Fitting a nanobody to an archaeal VapC ribonuclease

The site on this archaeal ribonuclease, VapC, is a hydrophobic patch with a charged rim. Leucines and other nonpolar side chains from helices and strands lie beside glutamate, arginine and lysine, so a binder faces two kinds of chemistry at close quarters.

The target sequence is: MAELLDTSVVIELFKGNQKVLVQLSEDAEYALPSIVLFELLCGNLKPRQRLALEKMPVLDFDRTSAEIAGEIFRDLMSKGLRPPTKDLLIASTAIAHNATLYTCDADFERFKEYGLRVKVLER

The starting nanobody is: QLQLVESGGGLVQAGGSMRLSCAASGSISKYNFGWHRQAPGKQRELVAAILGDFTFYDDSVKGRFTISRDNTKNTVYLQMNSLKVEDTAVYYCARIFILFINLGYWGQGTQVTVSS

Structure prediction before any mutation:
């Protein structure tokens, strides 16, 4: 049972945001979607931050994730509601692995109807 | 809340060795730990960390310091060899959460003074 962190949560934790930190359980096992790891590695990371990411477990955007993402994309496009690609891939990873996504971005709630479990953290 | 108490510091000559201990009030097997130090007038800095089978060392101490743990004694250790005057500081043991984040629970620490 894994709890997934969205990029927004990781960034706030790197900034030392205590409000975000206290909303995370000390007893939970946290991981990163591979798309989130990609986003973070595109940034200008301090050496300690890079090492910290190296030690985080990662849940991959796998075949099941891709099938779910494609299905959601087609449904949303049929309604004229094109989703941001990265959000769709992140949400679909969480759904495929039956994991809860922690994010500071309430826009992820749009994926709840497709089975996303999401906790929107206050920053 | 797990209580952590540092001990083992003191005065030592440069080139010498010292082992610091961090005694916990309960089981440590599921937690990760780090040793931090704060020299006079400087910010507290992470020196070494142990996360499961993984260890991390700051470049300034790599090859000289070794972090370890004994789950049966609920104790975390910092073995410090080839000590330098620059290692003089108060040393703190603390739990490390994800992303190397310290949870903010600091004890009194233990003073290490390295004389030339």
């Amino acid at each position: 049972m894994a709890e997934l962190l969205d990029t927004s949560v990781v960034i706030e934790l790197f900034k030392g945001n205590q409000k975000v930190l206290v909303q995370l359980s000390e007893d939970a096992e946290y991981a990163l979607p591979s798309i989130v790891l990609f986003e973070l590695l595109c940034g200008n990371l301090k050496p300690r931050q890079r090492l910290a990411l190296e030690k985080m477990p990662v849940l991959d955007f796998d075949r099941t994730s891709a099938e779910i993402a494609g299905e959601i994309f087609r449904d949303l496009m049929s309604k004229g509601l094109r989703p941001p690609t990265k959000d769709l891939l992140i949400a679909s990873t969480a759904i495929a692995h039956n994991a809860t996504l922690y994010t500071c971005d309430a826009d992820f709630e749009r994926f709840k109807e497709y089975g996303l479990r999401v906790k929107v953290l206050e920053r | 809340q797990l209580q952590l108490v540092e001990s083992g510091g003191g005065l030592v000559q440069a080139g010498g060795s010292m082992r610091l201990s961090c005694a916990a009030s309960g089981s440590i097997s599921k937690y990760n730990f780090g040793w931090h130090r704060q020299a006079p007038g400087k910010q507290r800095e992470l020196v070494a960390a142990i996360l499961g089978d993984f260890t991390f060392y700051d470049d300034s101490v790599k090859g000289r310091f070794t972090i370890s743990r004994d789950n049966t004694k609920n104790t975390v250790y910092l073995q410090m060899n080839s000590l330098k005057v620059e290692d003089t500081a108060v040393y703190y043991c603390a739990r490390i959460f994800i992303l190397f984040i310290n949870l903010g629970y600091w004890g009194q620490g233990t003073q290490v003074t390295v004389s030339s």

Numbering runs sequentially along each chain and follows no antibody scheme. All structures and binding outcomes here are computational estimates, and none has been measured. Target residues are labelled as such, and all others belong to the nanobody.

Initially, CDR3 lays residues 97 to 101 across the patch, while CDR2 rests against target Leu51 and Lys55. Each mutant is made from, and compared with, the working design, meaning the best so far. Mutations are carried forward only where stated.

The first mutant, Leu103Gly+Gly104Ser in CDR3, is predicted to bind far more strongly than the starting design. Leu103 leans on target Glu26, whereas glycine hardly reaches it, and the new Ser104 hydrogen-bonds to that glutamate through both backbone and side chain. Polar partners plausibly suit a carboxylate better than leucine does. Arg95 also gains a bond to the glutamate's backbone, although Lys30 loses its salt bridge to target Asp27. Both mutations are kept.

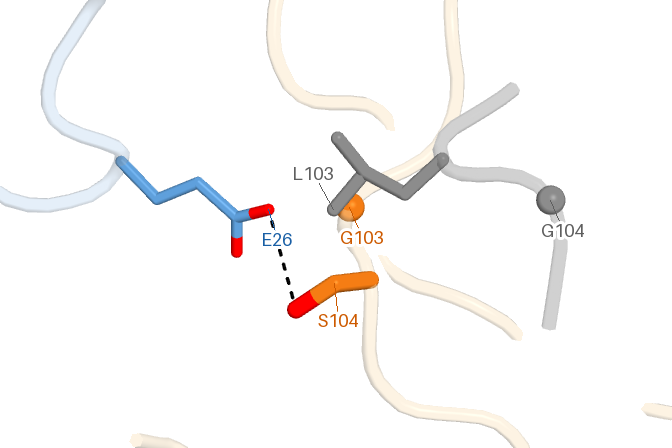
Leu103Gly+Gly104Ser beside target Glu26, with old side chains in gray, new ones in orange and target residues in blue. Only one of the repeated predictions is pictured each time, with dashes for its possible hydrogen bonds; the description keeps to bonds found in a majority of the models.

For Phe97Leu+Ile101Trp in CDR3, predicted binding moves sharply downward. Phe97 sits against target Leu21, Leu24 and Tyr30, and Ile101 against target Leu13 and Leu21. The mutant cannot be placed reliably, so there are no new contacts to read. Shrinking one side chain while enlarging the other may spoil their shared fit.

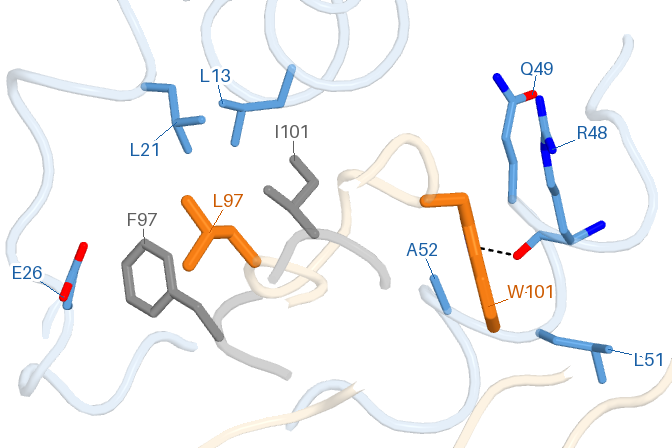
Phe97Leu+Ile101Trp, with target residues including Leu13, Leu21, Glu26 and Leu51.

The computed affinity of Arg95Tyr+Phe97Leu trails far behind that of the working design. These CDR3 mutations remove the arginine that bonds to the backbone of target Glu26, along with the ring covering the neighbouring leucines. No convincing complex emerges, and either loss could be responsible.

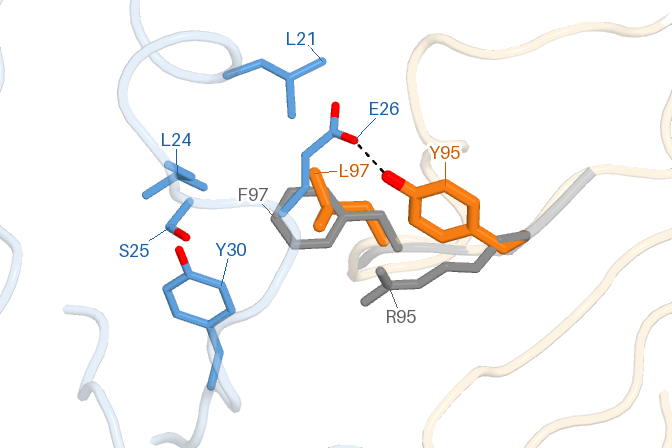
Arg95Tyr+Phe97Leu, with target Leu21, Leu24, Ser25, Glu26 and Tyr30.

Assessed against the target, Leu99Ile+Ser104Gln is expected to bind much less strongly than the working design. Leu99 in CDR3 reaches among target Leu13, Phe14, Ala52 and Met56, where branching closer to the backbone might fit poorly. Glutamine may also be too long to reproduce serine's bonds to target Glu26. The mutant's position is too uncertain to check either idea.

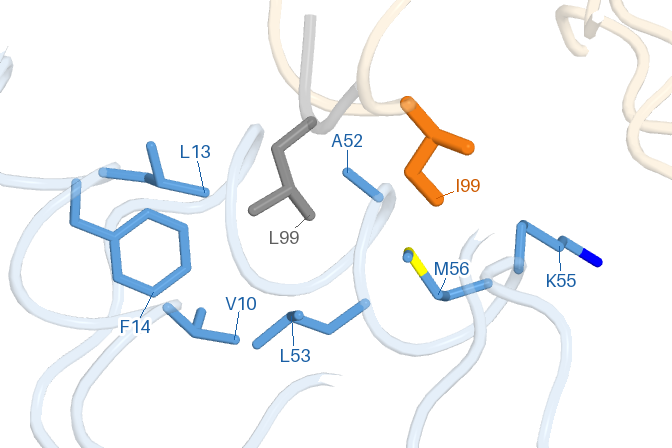
Leu99Ile, with target residues including Val10, Leu13, Phe14, Ala52 and Met56.

With Arg95Ile+Ser104Glu, the direction of modelled binding is steeply down. Both original residues hydrogen-bond to target Glu26. Isoleucine's side chain cannot do so, and glutamate would bring a second negative charge close by. Repulsion is a reasonable inference, though no dependable structure shows it.

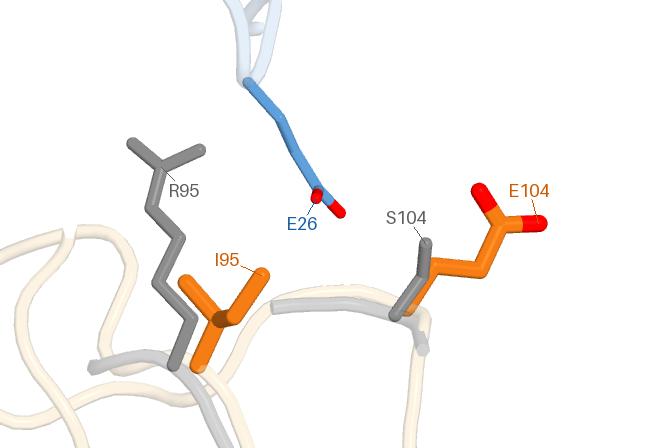
Arg95Ile+Ser104Glu, shown with target Glu26.

The predicted affinity conferred by Phe100Ala+Ile101Trp exceeds that of the working design. The nanobody shifts, and these two CDR3 positions trade partners. Phe100 lies against target Arg48, Leu51 and Ala52, but Ala100 takes the former place of Ile101 on target Leu13 and Leu21. Trp101 now covers target Arg48 and Leu51 and hydrogen-bonds to that arginine's backbone. Meanwhile, Phe97 leaves target Ser25 and Glu26 for target Leu5 and Leu13. The small residue probably makes room for the large one, and both are carried forward.

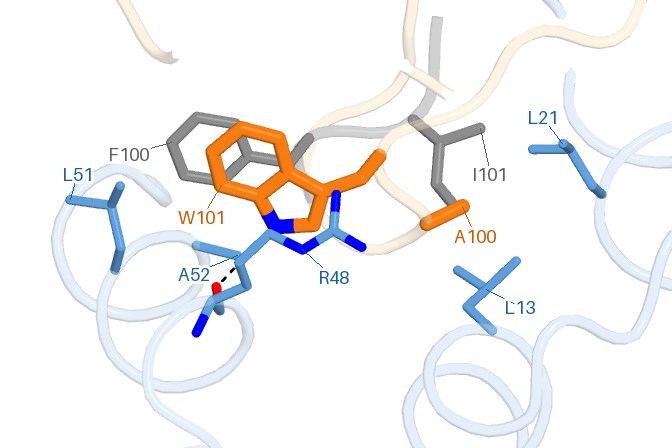
Phe100Ala+Ile101Trp, with target Leu13, Leu21, Arg48, Leu51 and Ala52.

The CDR3 mutant Arg95Trp+Asn102Tyr is computed to bind less strongly than this new working design. Tryptophan still touches target Glu26 but gives up arginine's hydrogen bond there and a salt bridge to target Asp27. Tyr102 settles on target Gln18 and Leu21, which asparagine only grazes, while Ala100 loses that leucine. The added packing apparently does not repay these losses.

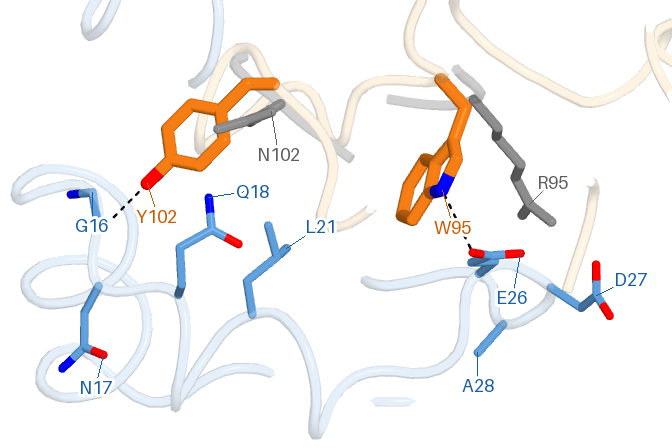
Arg95Trp+Asn102Tyr, with target residues including Gln18, Leu21, Glu26 and Asp27.

Phe56Tyr+Phe97Arg sends predicted binding a long way down. Phe56 in CDR2 rests on target Arg48, and gaining a hydroxyl is a modest change. Phe97 is now surrounded by target Leu5, Leu13, Leu21, Leu24 and Tyr30, a poor environment for a charge. Arginine is therefore the likelier cause, although the mutant has no well-defined binding mode.

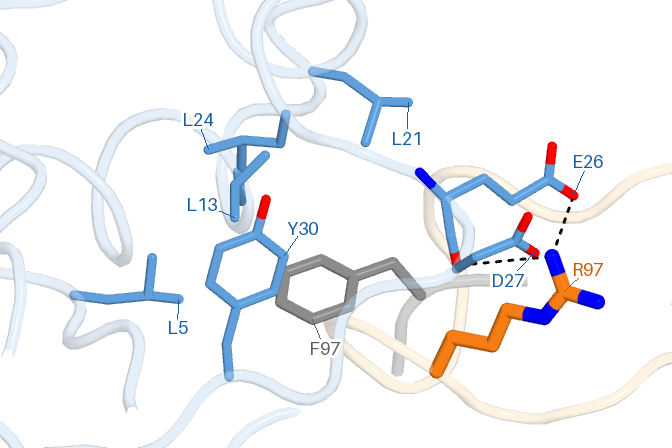
Phe97Arg, with target residues including Leu5, Leu13, Leu21, Leu24 and Tyr30.

The affinity expected from Phe54Thr+Ile98Pro falls short of the working design's. In CDR2, threonine gives up phenylalanine's contact with target Leu51 but stays on target Lys55 and adds a hydrogen bond to it. In CDR3, proline touches target Ala52 just as isoleucine does. These contacts do not clearly explain the result, though proline may constrain the loop unfavourably.

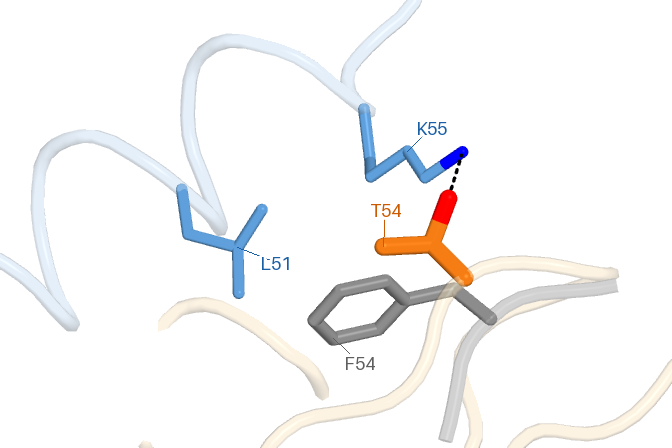
Phe54Thr, with target Leu51 and Lys55.

Phe97Leu+Leu99Arg is modelled as binding far less strongly than the working design. Leu99 is nestled among target Val10, Leu13, Ala52 and Met56, none of which can neutralize an arginine, and position 97 loses its ring at the same time. Both hydrophobic anchors are presumably compromised, and no trustworthy arrangement is found.

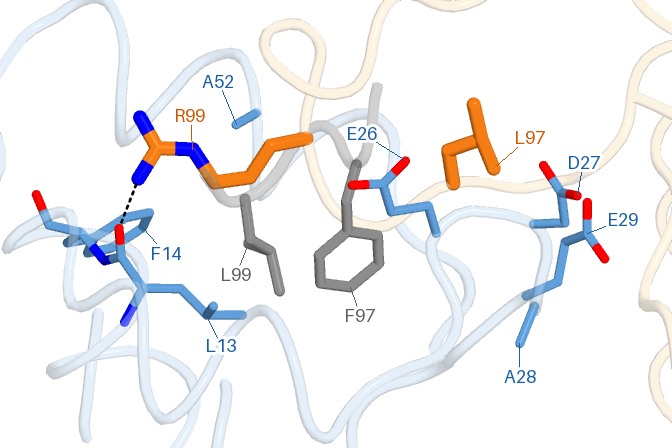
Phe97Leu+Leu99Arg, with target residues including Leu13, Phe14, Glu26 and Ala52.

For Gly103Tyr+Ser104Ala, computed binding drops steeply. Tyrosine lies against target Glu26 and hydrogen-bonds to it, where glycine only skims target Gln18 and Leu21. Alanine forfeits serine's bond to that glutamate, and Ala100 comes away from target Leu13. Moving the bond to another residue seems insufficient, perhaps because the loop needs glycine's small size or flexibility.

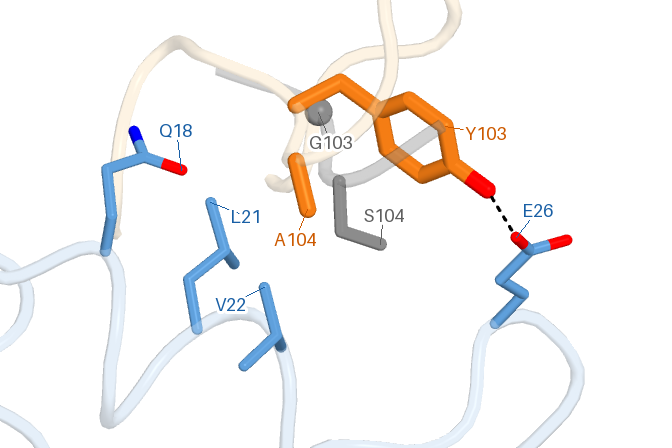
Gly103Tyr+Ser104Ala, with target Gln18, Leu21, Val22 and Glu26.

Phe97Ile+Trp101Asp confers a predicted affinity far below the working design's. Isoleucine offers less surface to the target leucines around Phe97. Aspartate might in principle pair with target Arg48, but cannot cover it and target Leu51 as tryptophan does. Lost packing is a likely explanation, although the mutant's placement remains unresolved.

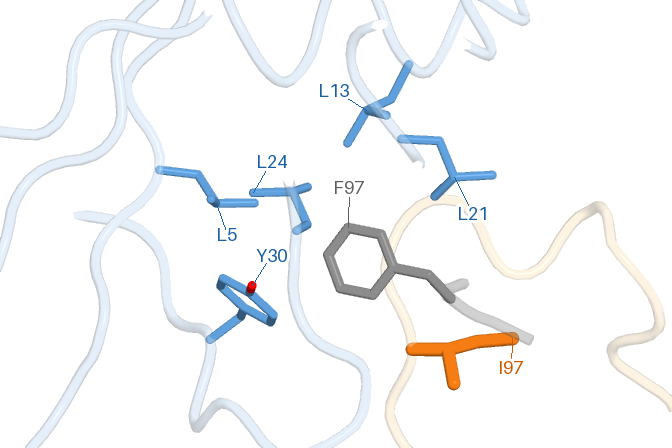
Phe97Ile, with target Leu5, Leu13, Leu21, Leu24 and Tyr30.

The Ile98Phe+Ser104Tyr mutant is expected to bind much more weakly than the working design. Ile98 sits against target Ala52, and Ser104 bonds to target Glu26. Two aromatic rings may crowd these positions, but there is no reliable complex to confirm it.

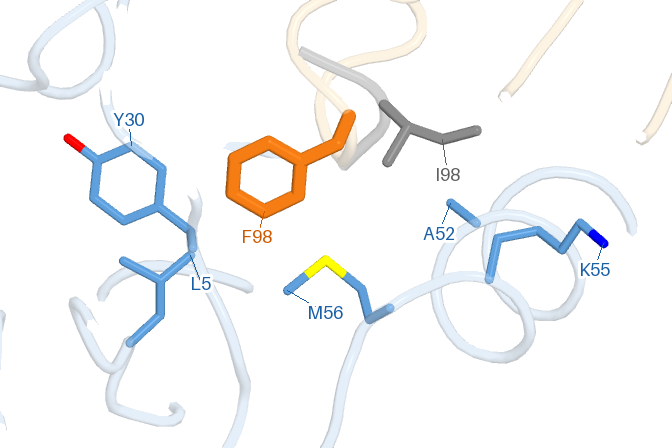
Ile98Phe, with target Leu5, Tyr30, Ala52, Lys55 and Met56.

With Leu99Met+Trp101Gln, modelled binding falls heavily. Methionine is nonpolar but may not reproduce leucine's branched fit between target Leu13 and Met56. Glutamine lacks the broad ring that lies over target Arg48 and Leu51. The mutant finds no clear seat on the target, and the two effects cannot be separated.

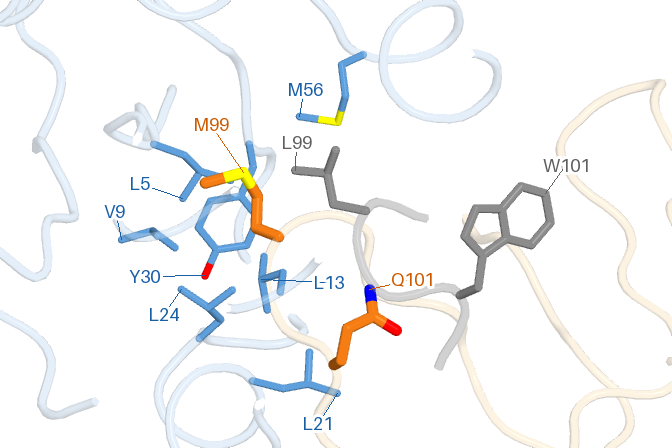
Leu99Met+Trp101Gln laid onto the earlier design's pose, with target residues including Leu13, Leu21, Tyr30 and Met56.

The computed affinity of Phe56Tyr+Ile98Pro+Ser104Ala trails that of the working design. Tyr56 preserves the contact with target Arg48, but proline scarcely reaches target Ala52. Alanine exchanges serine's bond to target Glu26 for packing against target Leu21 and Val22. Both Pro98 and Ala104 have now appeared in two setbacks, so either could be responsible.

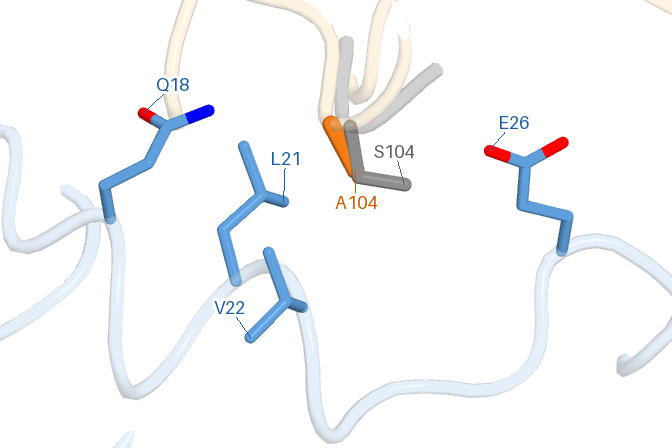
Ser104Ala, with target Gln18, Leu21, Val22 and Glu26.

Phe54Thr+Phe56Tyr is predicted to bind more strongly than the working design. Thr54 again trades target Leu51 for a hydrogen bond to target Lys55, while Tyr56 keeps a ring against target Arg48. Hydroxyl groups plausibly suit this charged edge. The result also suggests that the earlier losses involving these mutations came from the accompanying CDR3 changes. Both are kept.

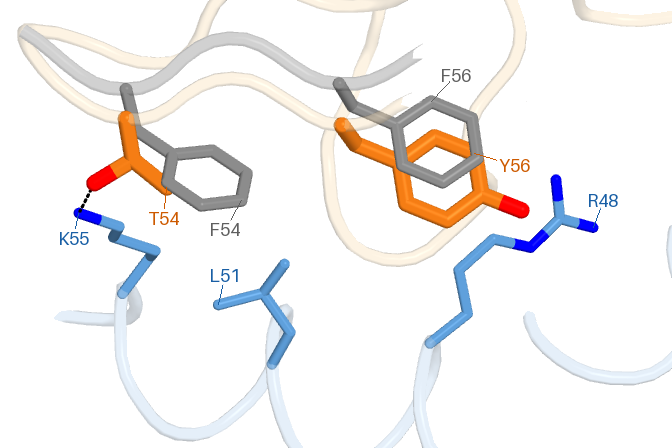
Phe54Thr+Phe56Tyr, with target Arg48, Leu51 and Lys55.

For Ile98Val+Asn102Ser+Ser104Asn, predicted binding moves upward. Although smaller than isoleucine, Val98 touches target Lys55 and Met56 as well as target Ala52. Position 102 still only brushes target Gln18 and Leu21. Ser104 by now merely grazes target Leu21 and Val22, whereas asparagine rests on both and hydrogen-bonds to the leucine's backbone. Framework Leu46 also regains a contact with target Arg48. Positions 98 and 104 look the likeliest contributors, and all three mutations are retained.

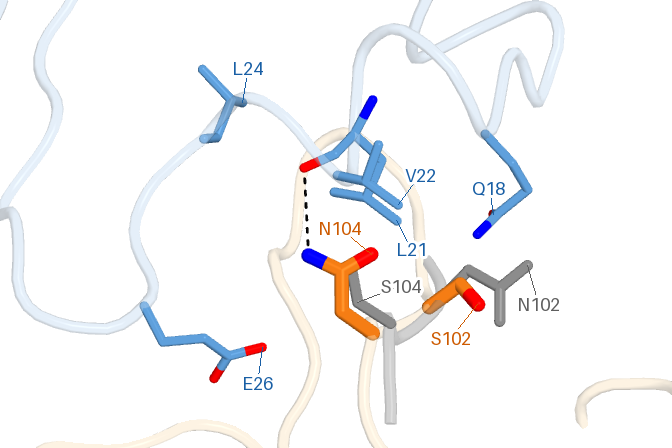
Asn102Ser+Ser104Asn, with target Gln18, Leu21, Val22, Leu24 and Glu26.

This mutant is the best design overall, with a confidently modelled interface and predicted binding far stronger than at the start.

Its sequence is: QLQLVESGGGLVQAGGSMRLSCAASGSISKYNFGWHRQAPGKQRELVAAILGDTTYYDDSVKGRFTISRDNTKNTVYLQMNSLKVEDTAVYYCARIFVLAWSGNYWGQGTQVTVSS

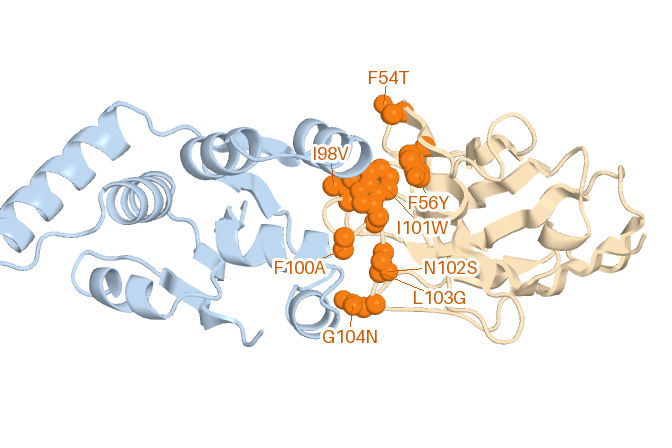
The whole final complex, with the target in pale blue, the nanobody in pale orange and side chains that differ from the start as orange spheres.

The predictions favour a hydrophobic CDR3 centre, with Phe97 among the target's leucines and Leu99 against target Val10, Leu13, Phe14, Ala52 and Met56. Beside these anchors they prefer a compact Val98, and a small Ala100 paired with a broad Trp101 over target Arg48 and Leu51. At the rim they favour polar groups: Arg95 pairing with target Glu26, Thr54 bonding to target Lys55, Tyr56 against target Arg48, and Asn104, following a flexible Gly103, reaching the backbone of target Leu21. They argue against replacing either anchor, especially with a charge, and against losing Arg95, proline at 98, smaller polar residues at 101, bulky rings at 103 or 104, and acid near target Glu26. Because every mutant combines changes, these preferences are firmer for the combinations than for any single residue.